Scientist: How does a nanobody grip a site where oily side chains lie among charged ones, burying the first kind without stranding the second? Our target is a helix-turn-helix transcriptional regulator from Paenibacillaceae.

Target sequence: MLSKLRQLRLQKGISQTYISKRLGFKHPSGYANIEMGRNRLSFEDAVIVADILGVEVSELQEDKVFFEQKLHVESKTSA

Starting nanobody, numbered sequentially: DVQLVESGGGLVQPGGSLRLSCAASGFTSSIIMMGWFRQAPGKEREFIGAIIVRSGSTYYAISERGRFTISRDNSKNTLYLQMNSLRPEDTAVYYCAAIARNIDRGVRYNAFDYWGQGTLVTVSS

This is the structural model for those sequences.
């Protein structure tokens, strides 16, 4: 289970169903499985989730949620 | 709803530099991330990097090791890709793409919601 992700969602009063819909899953379990650690969160999905939760994408890295299935990325500060 | 138009492509010699631009129009306030991709002939489309609109933070594909820089002009809704030390293998069509809020994502295989038509970069003598 990705505890940072769950804490942020609960603090905002946002359902897993809402996030699943925003990520394009047909069923609420799509996002729930990500919070449970059963599926990884892709970079593009993490960007959407971070926007919903009002945090920076890097704050999601604590739970090892980056990013092995669609994009391999590293962050770099831009001027 | 959101339109993306790339420009700045062309012919450049090996070792040269080129700056691509992507102008965004329409409901640009809904954009949360913009990025660059490329597709060489006969190859899969390849992620280059992206910028988060809110924070300005940039993320690059691991394979892109310091030759390319992404930036954005918030006042003009314009994304840039600065490419240095260009090589023939950089020859490709370069695409601008964006992720937006409140989009029905019925097609989960696309990484980004909006795409430009692309601009061709040719690196050759």
């Amino acid at each position: 289970m990705l505890s940072k992700l769950r804490q942020l969602r609960l603090q905002k009063g946002i359902s897993q169903t809402y996030i699943s819909k925003r990520l394009g899953f047909k069923h609420p379990s799509g996002y729930a499985n990500i919070e449970m650690g059963r599926n990884r969160l892709s970079f593009e999905d993490a960007v959407i989730v971070a926007d919903i939760l009002g945090v920076e994408v890097s704050e999601l890295q604590e739970d090892k949620v980056f990013f092995e299935q669609k994009l391999h990325v590293e962050s770099k500060t831009s001027a | 709803d959101v339109q993306l138009v790339e420009s700045g492509g062309g012919l450049v010699q090996p070792g040269g530099s080129l700056r691509l631009s992507c102008a965004a129009s329409g409901f640009t306030s809904s954009i949360i991330m913009m990025g660059w991709f490329r597709q060489a002939p006969g190859k899969e489309r390849e992620f280059i990097g992206a910028i988060i609109v809110r924070s300005g933070s940039t993320y690059y594909a691991i394979s892109e090791r310091g030759r390319f820089t992404i930036s954005r002009d918030n006042s003009k809704n314009t994304l840039y890709l600065q490419m240095n030390s260009l090589r023939p293998e950089d020859t490709a069509v370069y695409y601008c793409a964006a992720i937006a809020r409140n989009i029905d994502r019925g097609v989960r295989y696309n990484a980004f919601d909006y795409w430009g038509q692309g601009t061709l970069v040719t690196v050759s003598s």

Colleague: Every structure and outcome here is computed, not measured. Initially, binder I32, M33, I52, Y59 and I99 cover the target's helical F43, V47 and I48. Binder R101 and R108 form salt bridges with target D51 and D45, while binder T58, Y60 and I62 pair backbones with the target's H72 to K76 stretch.

Scientist: Call the best design so far the parent. If it acquires I52L/Y59H, which way does binding move?

Colleague: Downward, the predictions say. In the parent's CDR2, I52 rests on target V47, and Y59 on target F43 and S75. Histidine may cover that surface less well, but the variant has no reliable pose to check.

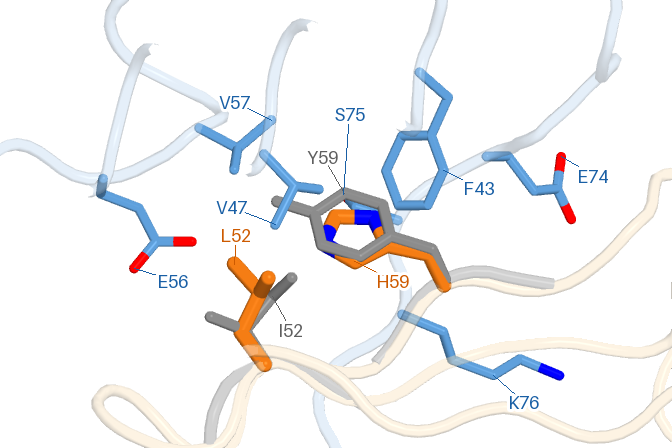
Y59H/I52L overlaid on the parent's pose near target F43, V47 and S75, with old side chains gray, new ones orange and target residues blue. Dashes in these pictures mark polar contacts in a single prediction; the text counts only contacts that most of the models share.

Scientist: Is I32Y/R108M a stronger binder than the parent?

Colleague: No, it is predicted weaker. Binder I32 touches target V47, I48 and D51, while R108 bonds to target D45 and the L23 backbone. The new contacts are uncertain, but methionine cannot reproduce arginine's salt bridge.

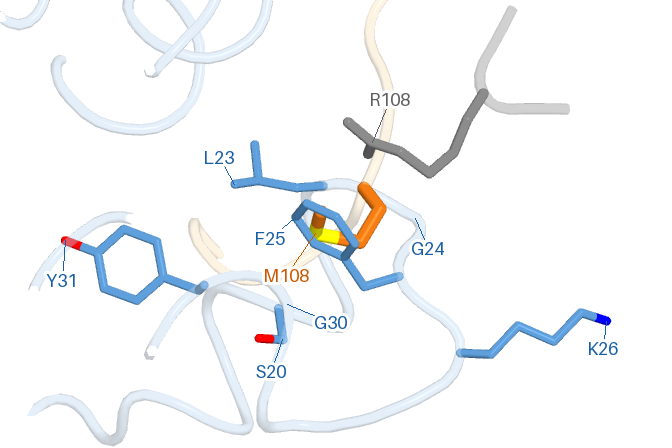
R108M overlaid on the parent's pose near target L23, G24 and F25.

Scientist: Does R101L/A111H bind more poorly than the parent?

Colleague: Yes, by prediction. Leucine removes the charge facing target D51, and histidine may crowd target E44, where alanine fits. Without a dependable pose, both explanations are inferences.

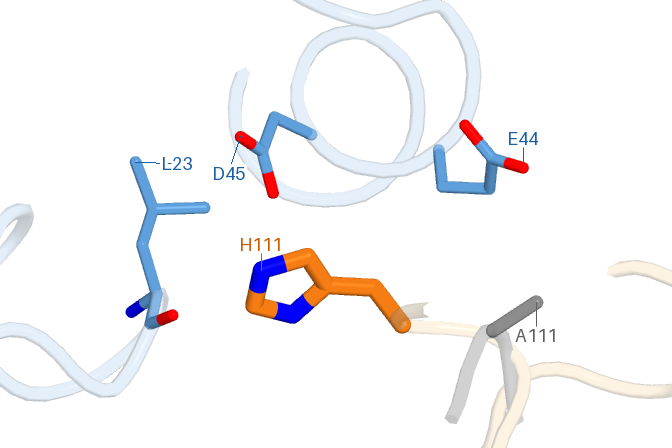
A111H near target L23, E44 and D45.

Scientist: Where would I32S/R101E take binding?

Colleague: Down, in the model, with no settled pose. Serine offers little to target V47 and I48, and glutamate probably repels target D51, which arginine attracts.

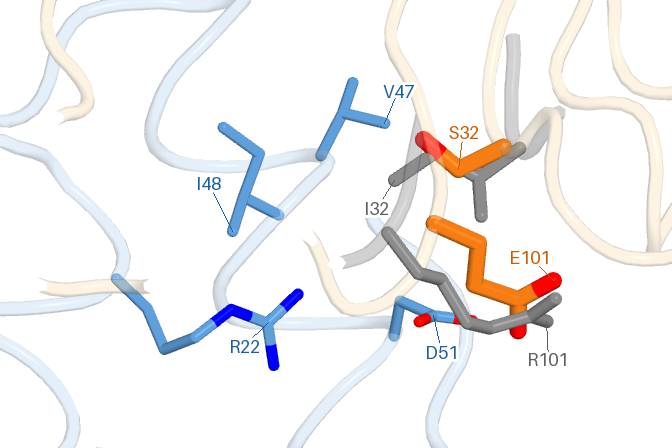
I32S/R101E overlaid on the parent's pose near target V47, I48 and D51.

Scientist: Is M33I/R108D stronger than the parent?

Colleague: No, it is predicted far weaker, and its placement is unclear. Aspartate would put like charges together at target D45. Isoleucine's branch near the backbone may also fit target F43 and V47 less well than methionine.

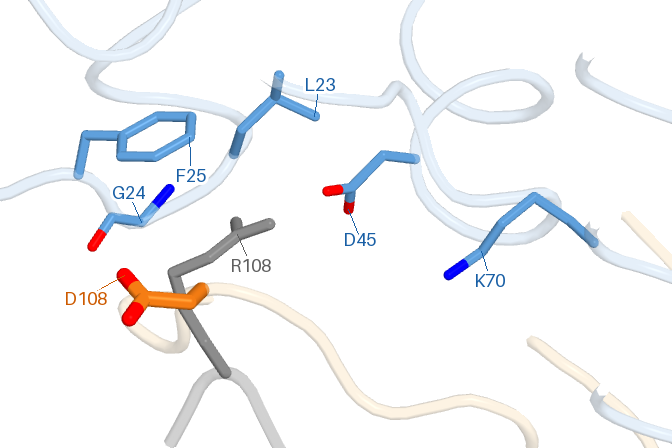
R108D near target G24, F25 and D45.

Scientist: Would S55R/Y59H weaken binding, or not?

Colleague: It would, according to the prediction. Binder S55 hydrogen-bonds to target E56, and arginine may be too long there despite its complementary charge. No clear pose emerges, and Y59H again has company, so blame stays unassigned.

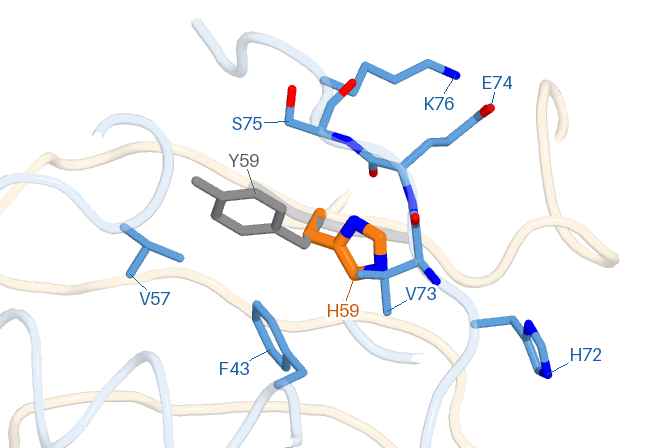
Y59H overlaid on the parent's pose near target F43, V73 and S75.

Scientist: Suppose the parent acquires M33L/V107S. Which direction then?

Colleague: Upward, in the predictions, making this the new parent. In CDR1, L33 keeps methionine's contacts with target F43 and V47, perhaps with less flexibility to lose. In CDR3, S107 only grazes target G24. Hydrogen bonds to target E56 and R22 disappear elsewhere, so the contacts don't readily explain the gain.

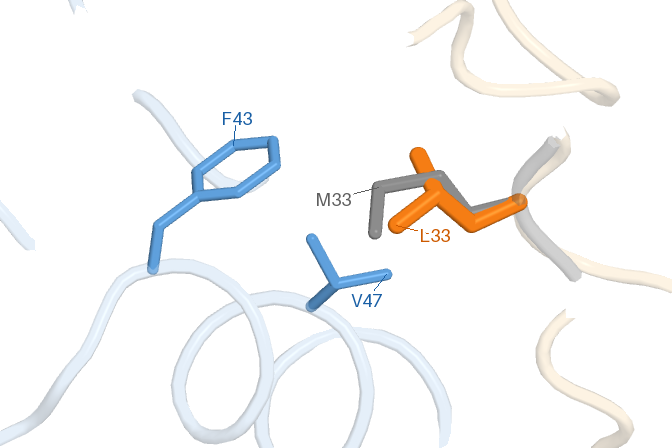
M33L beside target F43 and V47.

Scientist: Is I32R/T58Y stronger than this parent?

Colleague: No, computed binding is far weaker, with no trustworthy pose. Binder I32 lies against target V47 and D51, while T58 has no steady contact here. Arginine might suit the aspartate, but probably not the oily valine.

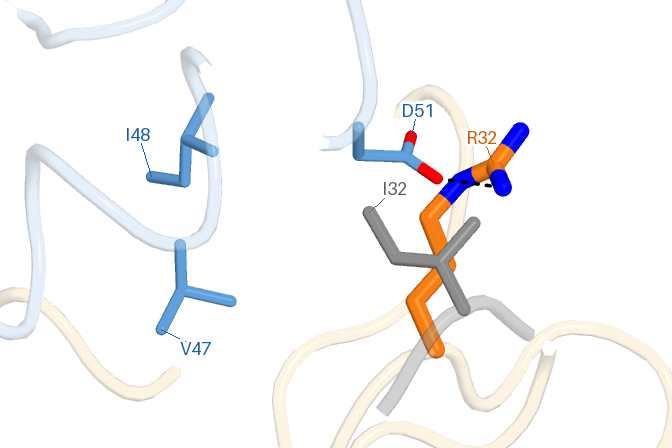
I32R near target V47, I48 and D51.

Scientist: Is R105M/Y109W a poorer binder than the parent?

Colleague: Yes, it is expected to be. Binder R105 leans on target L23 and I48, whereas methionine meets target G24 and the pose shifts. Neither aromatic at binder position 109 holds a steady contact. Losing arginine's packing may outweigh contacts regained in CDR2.

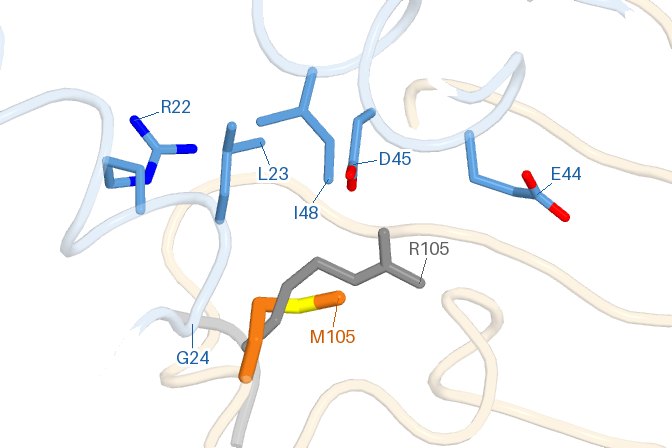
R105M near target L23, G24 and I48.

Scientist: Which way does N102G/A111P move binding?

Colleague: Up, as modelled, and both replacements carry forward. P111 packs against target E44, which alanine only brushes in the parent, while G102 stays marginal at target R22. Binder R105 gains hydrogen bonds to the backbone of target K21 and R22. Glycine's freedom and proline's rigidity may together shape CDR3 favorably.

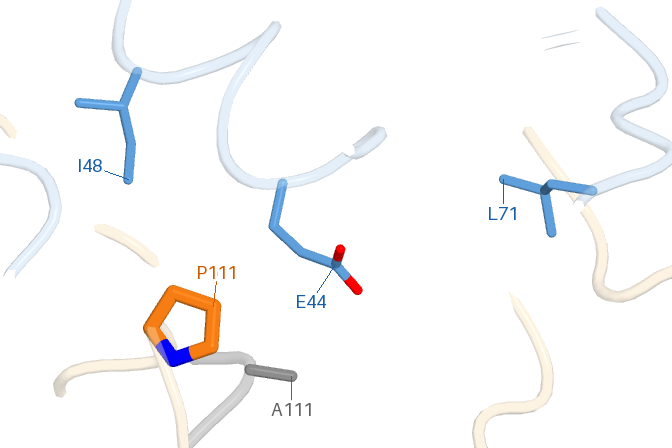
A111P near target E44 and I48.

Scientist: Does D104P/F112Y bind more strongly than the new parent?

Colleague: No, it is predicted equivalent, so the parent stays. Proline gives up binder D104's salt bridge with target R22, while Y112 gains a hydrogen bond and packing with target E44. These may cancel, though the backbone pairing also shifts.

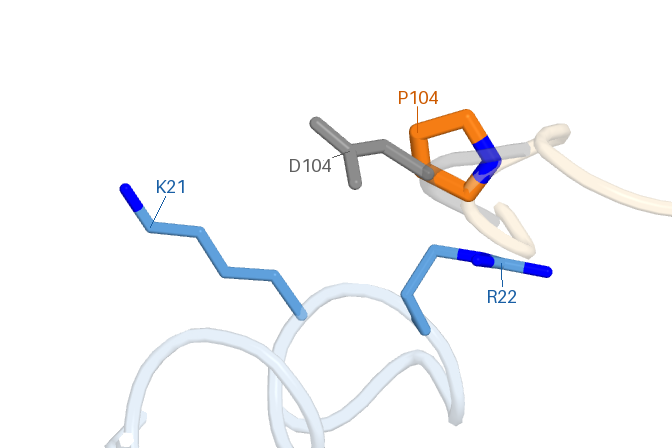
D104P beside target K21 and R22.

Scientist: Does I32L/D104Y fall below the parent, or not?

Colleague: It does, in predicted binding. L32 keeps target V47 and D51 but misses I48. Y104 trades the salt bridge for packing on target Y18, K21 and R22. The pose moves, and the added contacts apparently fail to compensate.

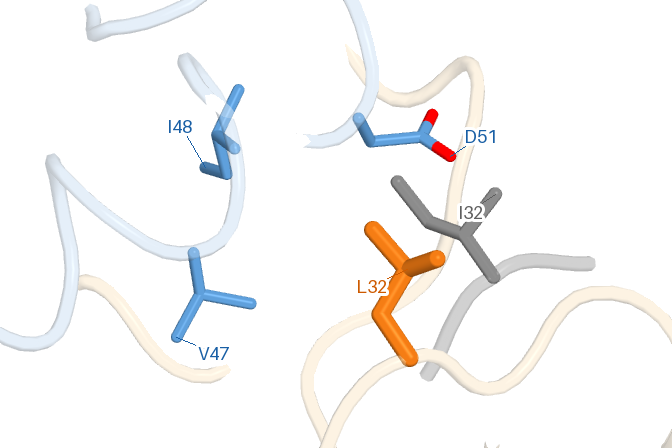
I32L beside target V47, I48 and D51.

Scientist: What direction does binding take with R54T/S57R?

Colleague: Downward, by the model. Binder R54 forms a salt bridge with target E56 in this parent, and threonine makes no lasting contact. R57 reaches target L71 in a shifted pose, seemingly too little in return.

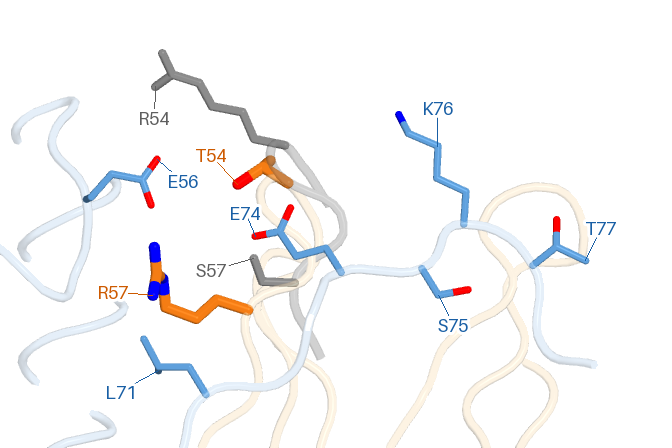
S57R/R54T near target E56, L71 and T77.

Scientist: Is R54H/G102E the stronger binder?

Colleague: No, it is predicted weaker. H54 still touches and hydrogen-bonds to target E56, but the salt bridge is gone, and E102 merely skims target Y18 and R22. Both replacements of binder R54 suggest that its charge matters, though neither isolates it.

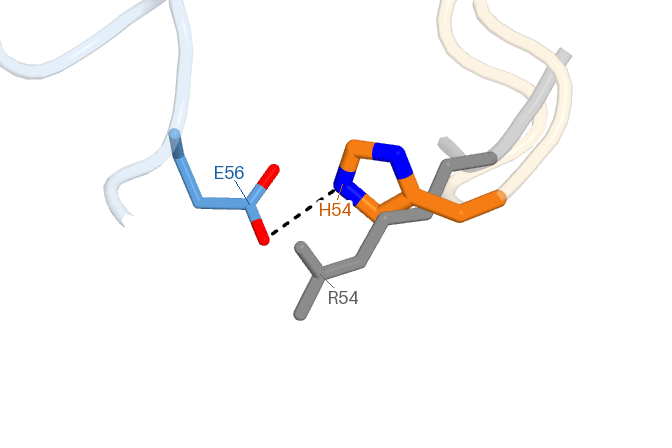
R54H beside target E56.

Scientist: Would S57H/Y59F bind less well than the parent?

Colleague: Yes, far less well in the prediction, with no convincing pose. Binder S57 hardly reaches target T77, while Y59 covers target F43, V73 and S75. Phenylalanine keeps the ring, so the missing hydroxyl or histidine's bulk could be responsible.

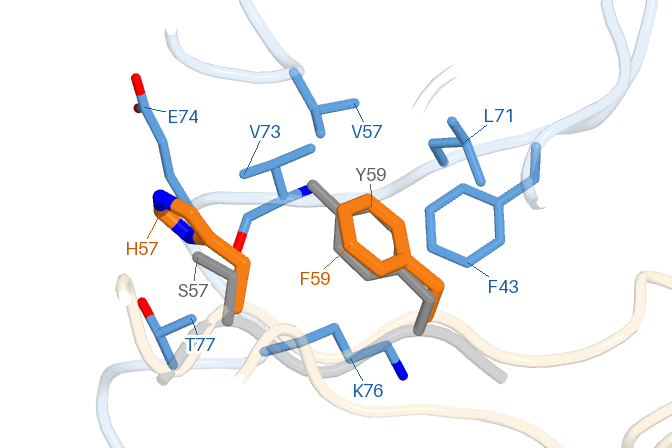
Y59F/S57H near target F43, V73 and T77.

Scientist: With Y59A/F112V, where does binding go?

Colleague: Sharply down, as computed. Alanine removes the ring covering target F43 and V73, whereas binder F112 only brushes target E44. I suspect the lost tyrosine, but the pose is unresolved.

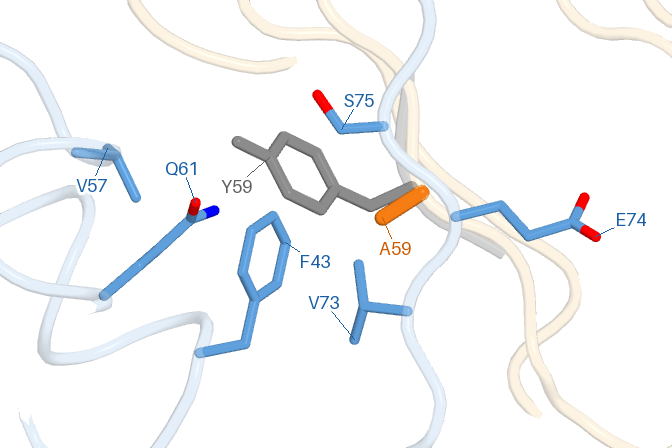
Y59A overlaid on the parent's pose near target F43, Q61 and V73.

Scientist: Is G106D/F112Y stronger than the parent?

Colleague: Yes, it is predicted stronger and becomes the parent. Y112 again packs against and hydrogen-bonds to target E44, now with binder D104 retained. D106, like glycine, scarcely meets target G24, and binder Y60 now pairs backbones with target H72. The hydroxyl plausibly helps, but cannot take sole credit.

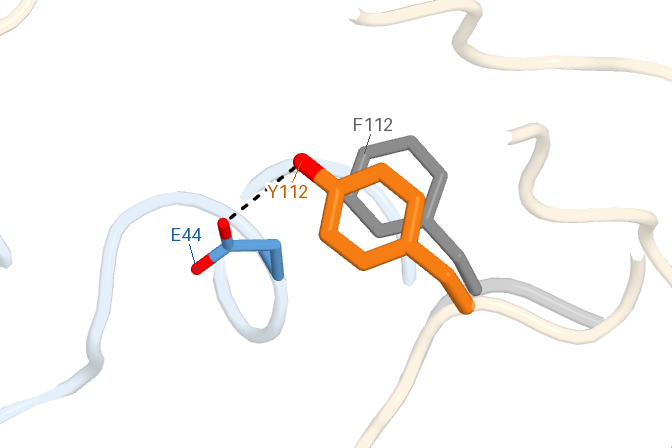
F112Y beside target E44.

Scientist: Which design is best overall?

Colleague: That one, carrying M33L/N102G/G106D/V107S/A111P/F112Y. It is predicted to bind far better than the start, with moderate confidence in its interface.

Its sequence: DVQLVESGGGLVQPGGSLRLSCAASGFTSSIILMGWFRQAPGKEREFIGAIIVRSGSTYYAISERGRFTISRDNSKNTLYLQMNSLRPEDTAVYYCAAIARGIDRDSRYNPYDYWGQGTLVTVSS

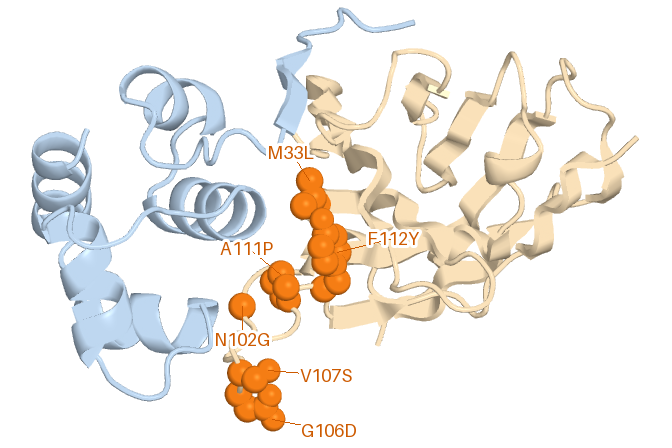
The final complex, with the target pale blue, the binder pale orange and side chains that differ from the start as orange spheres.

Scientist: So what does this target want from a binder?

Colleague: The predictions favor an aliphatic center, with binder I32, L33, I52 and I99 over target F43, V47 and I48. They favor tyrosine at binder position 59, covering target F43 and V73 and hydrogen-bonding to Q61, beside backbone pairing along target K70 to E74.

Around that center they favor complementary charges: binder R54, R101 and R108 against target E56, D51 and D45, respectively, and binder D104 against target R22. Binder R105 holds the target's backbone, while compact P111 and hydrogen-bonding Y112 meet target E44. Since the replacements come in pairs, individual lessons are tentative, but the predictions argue against removing or reversing those charges, changing binder I32's shape or polarity, and giving up binder Y59.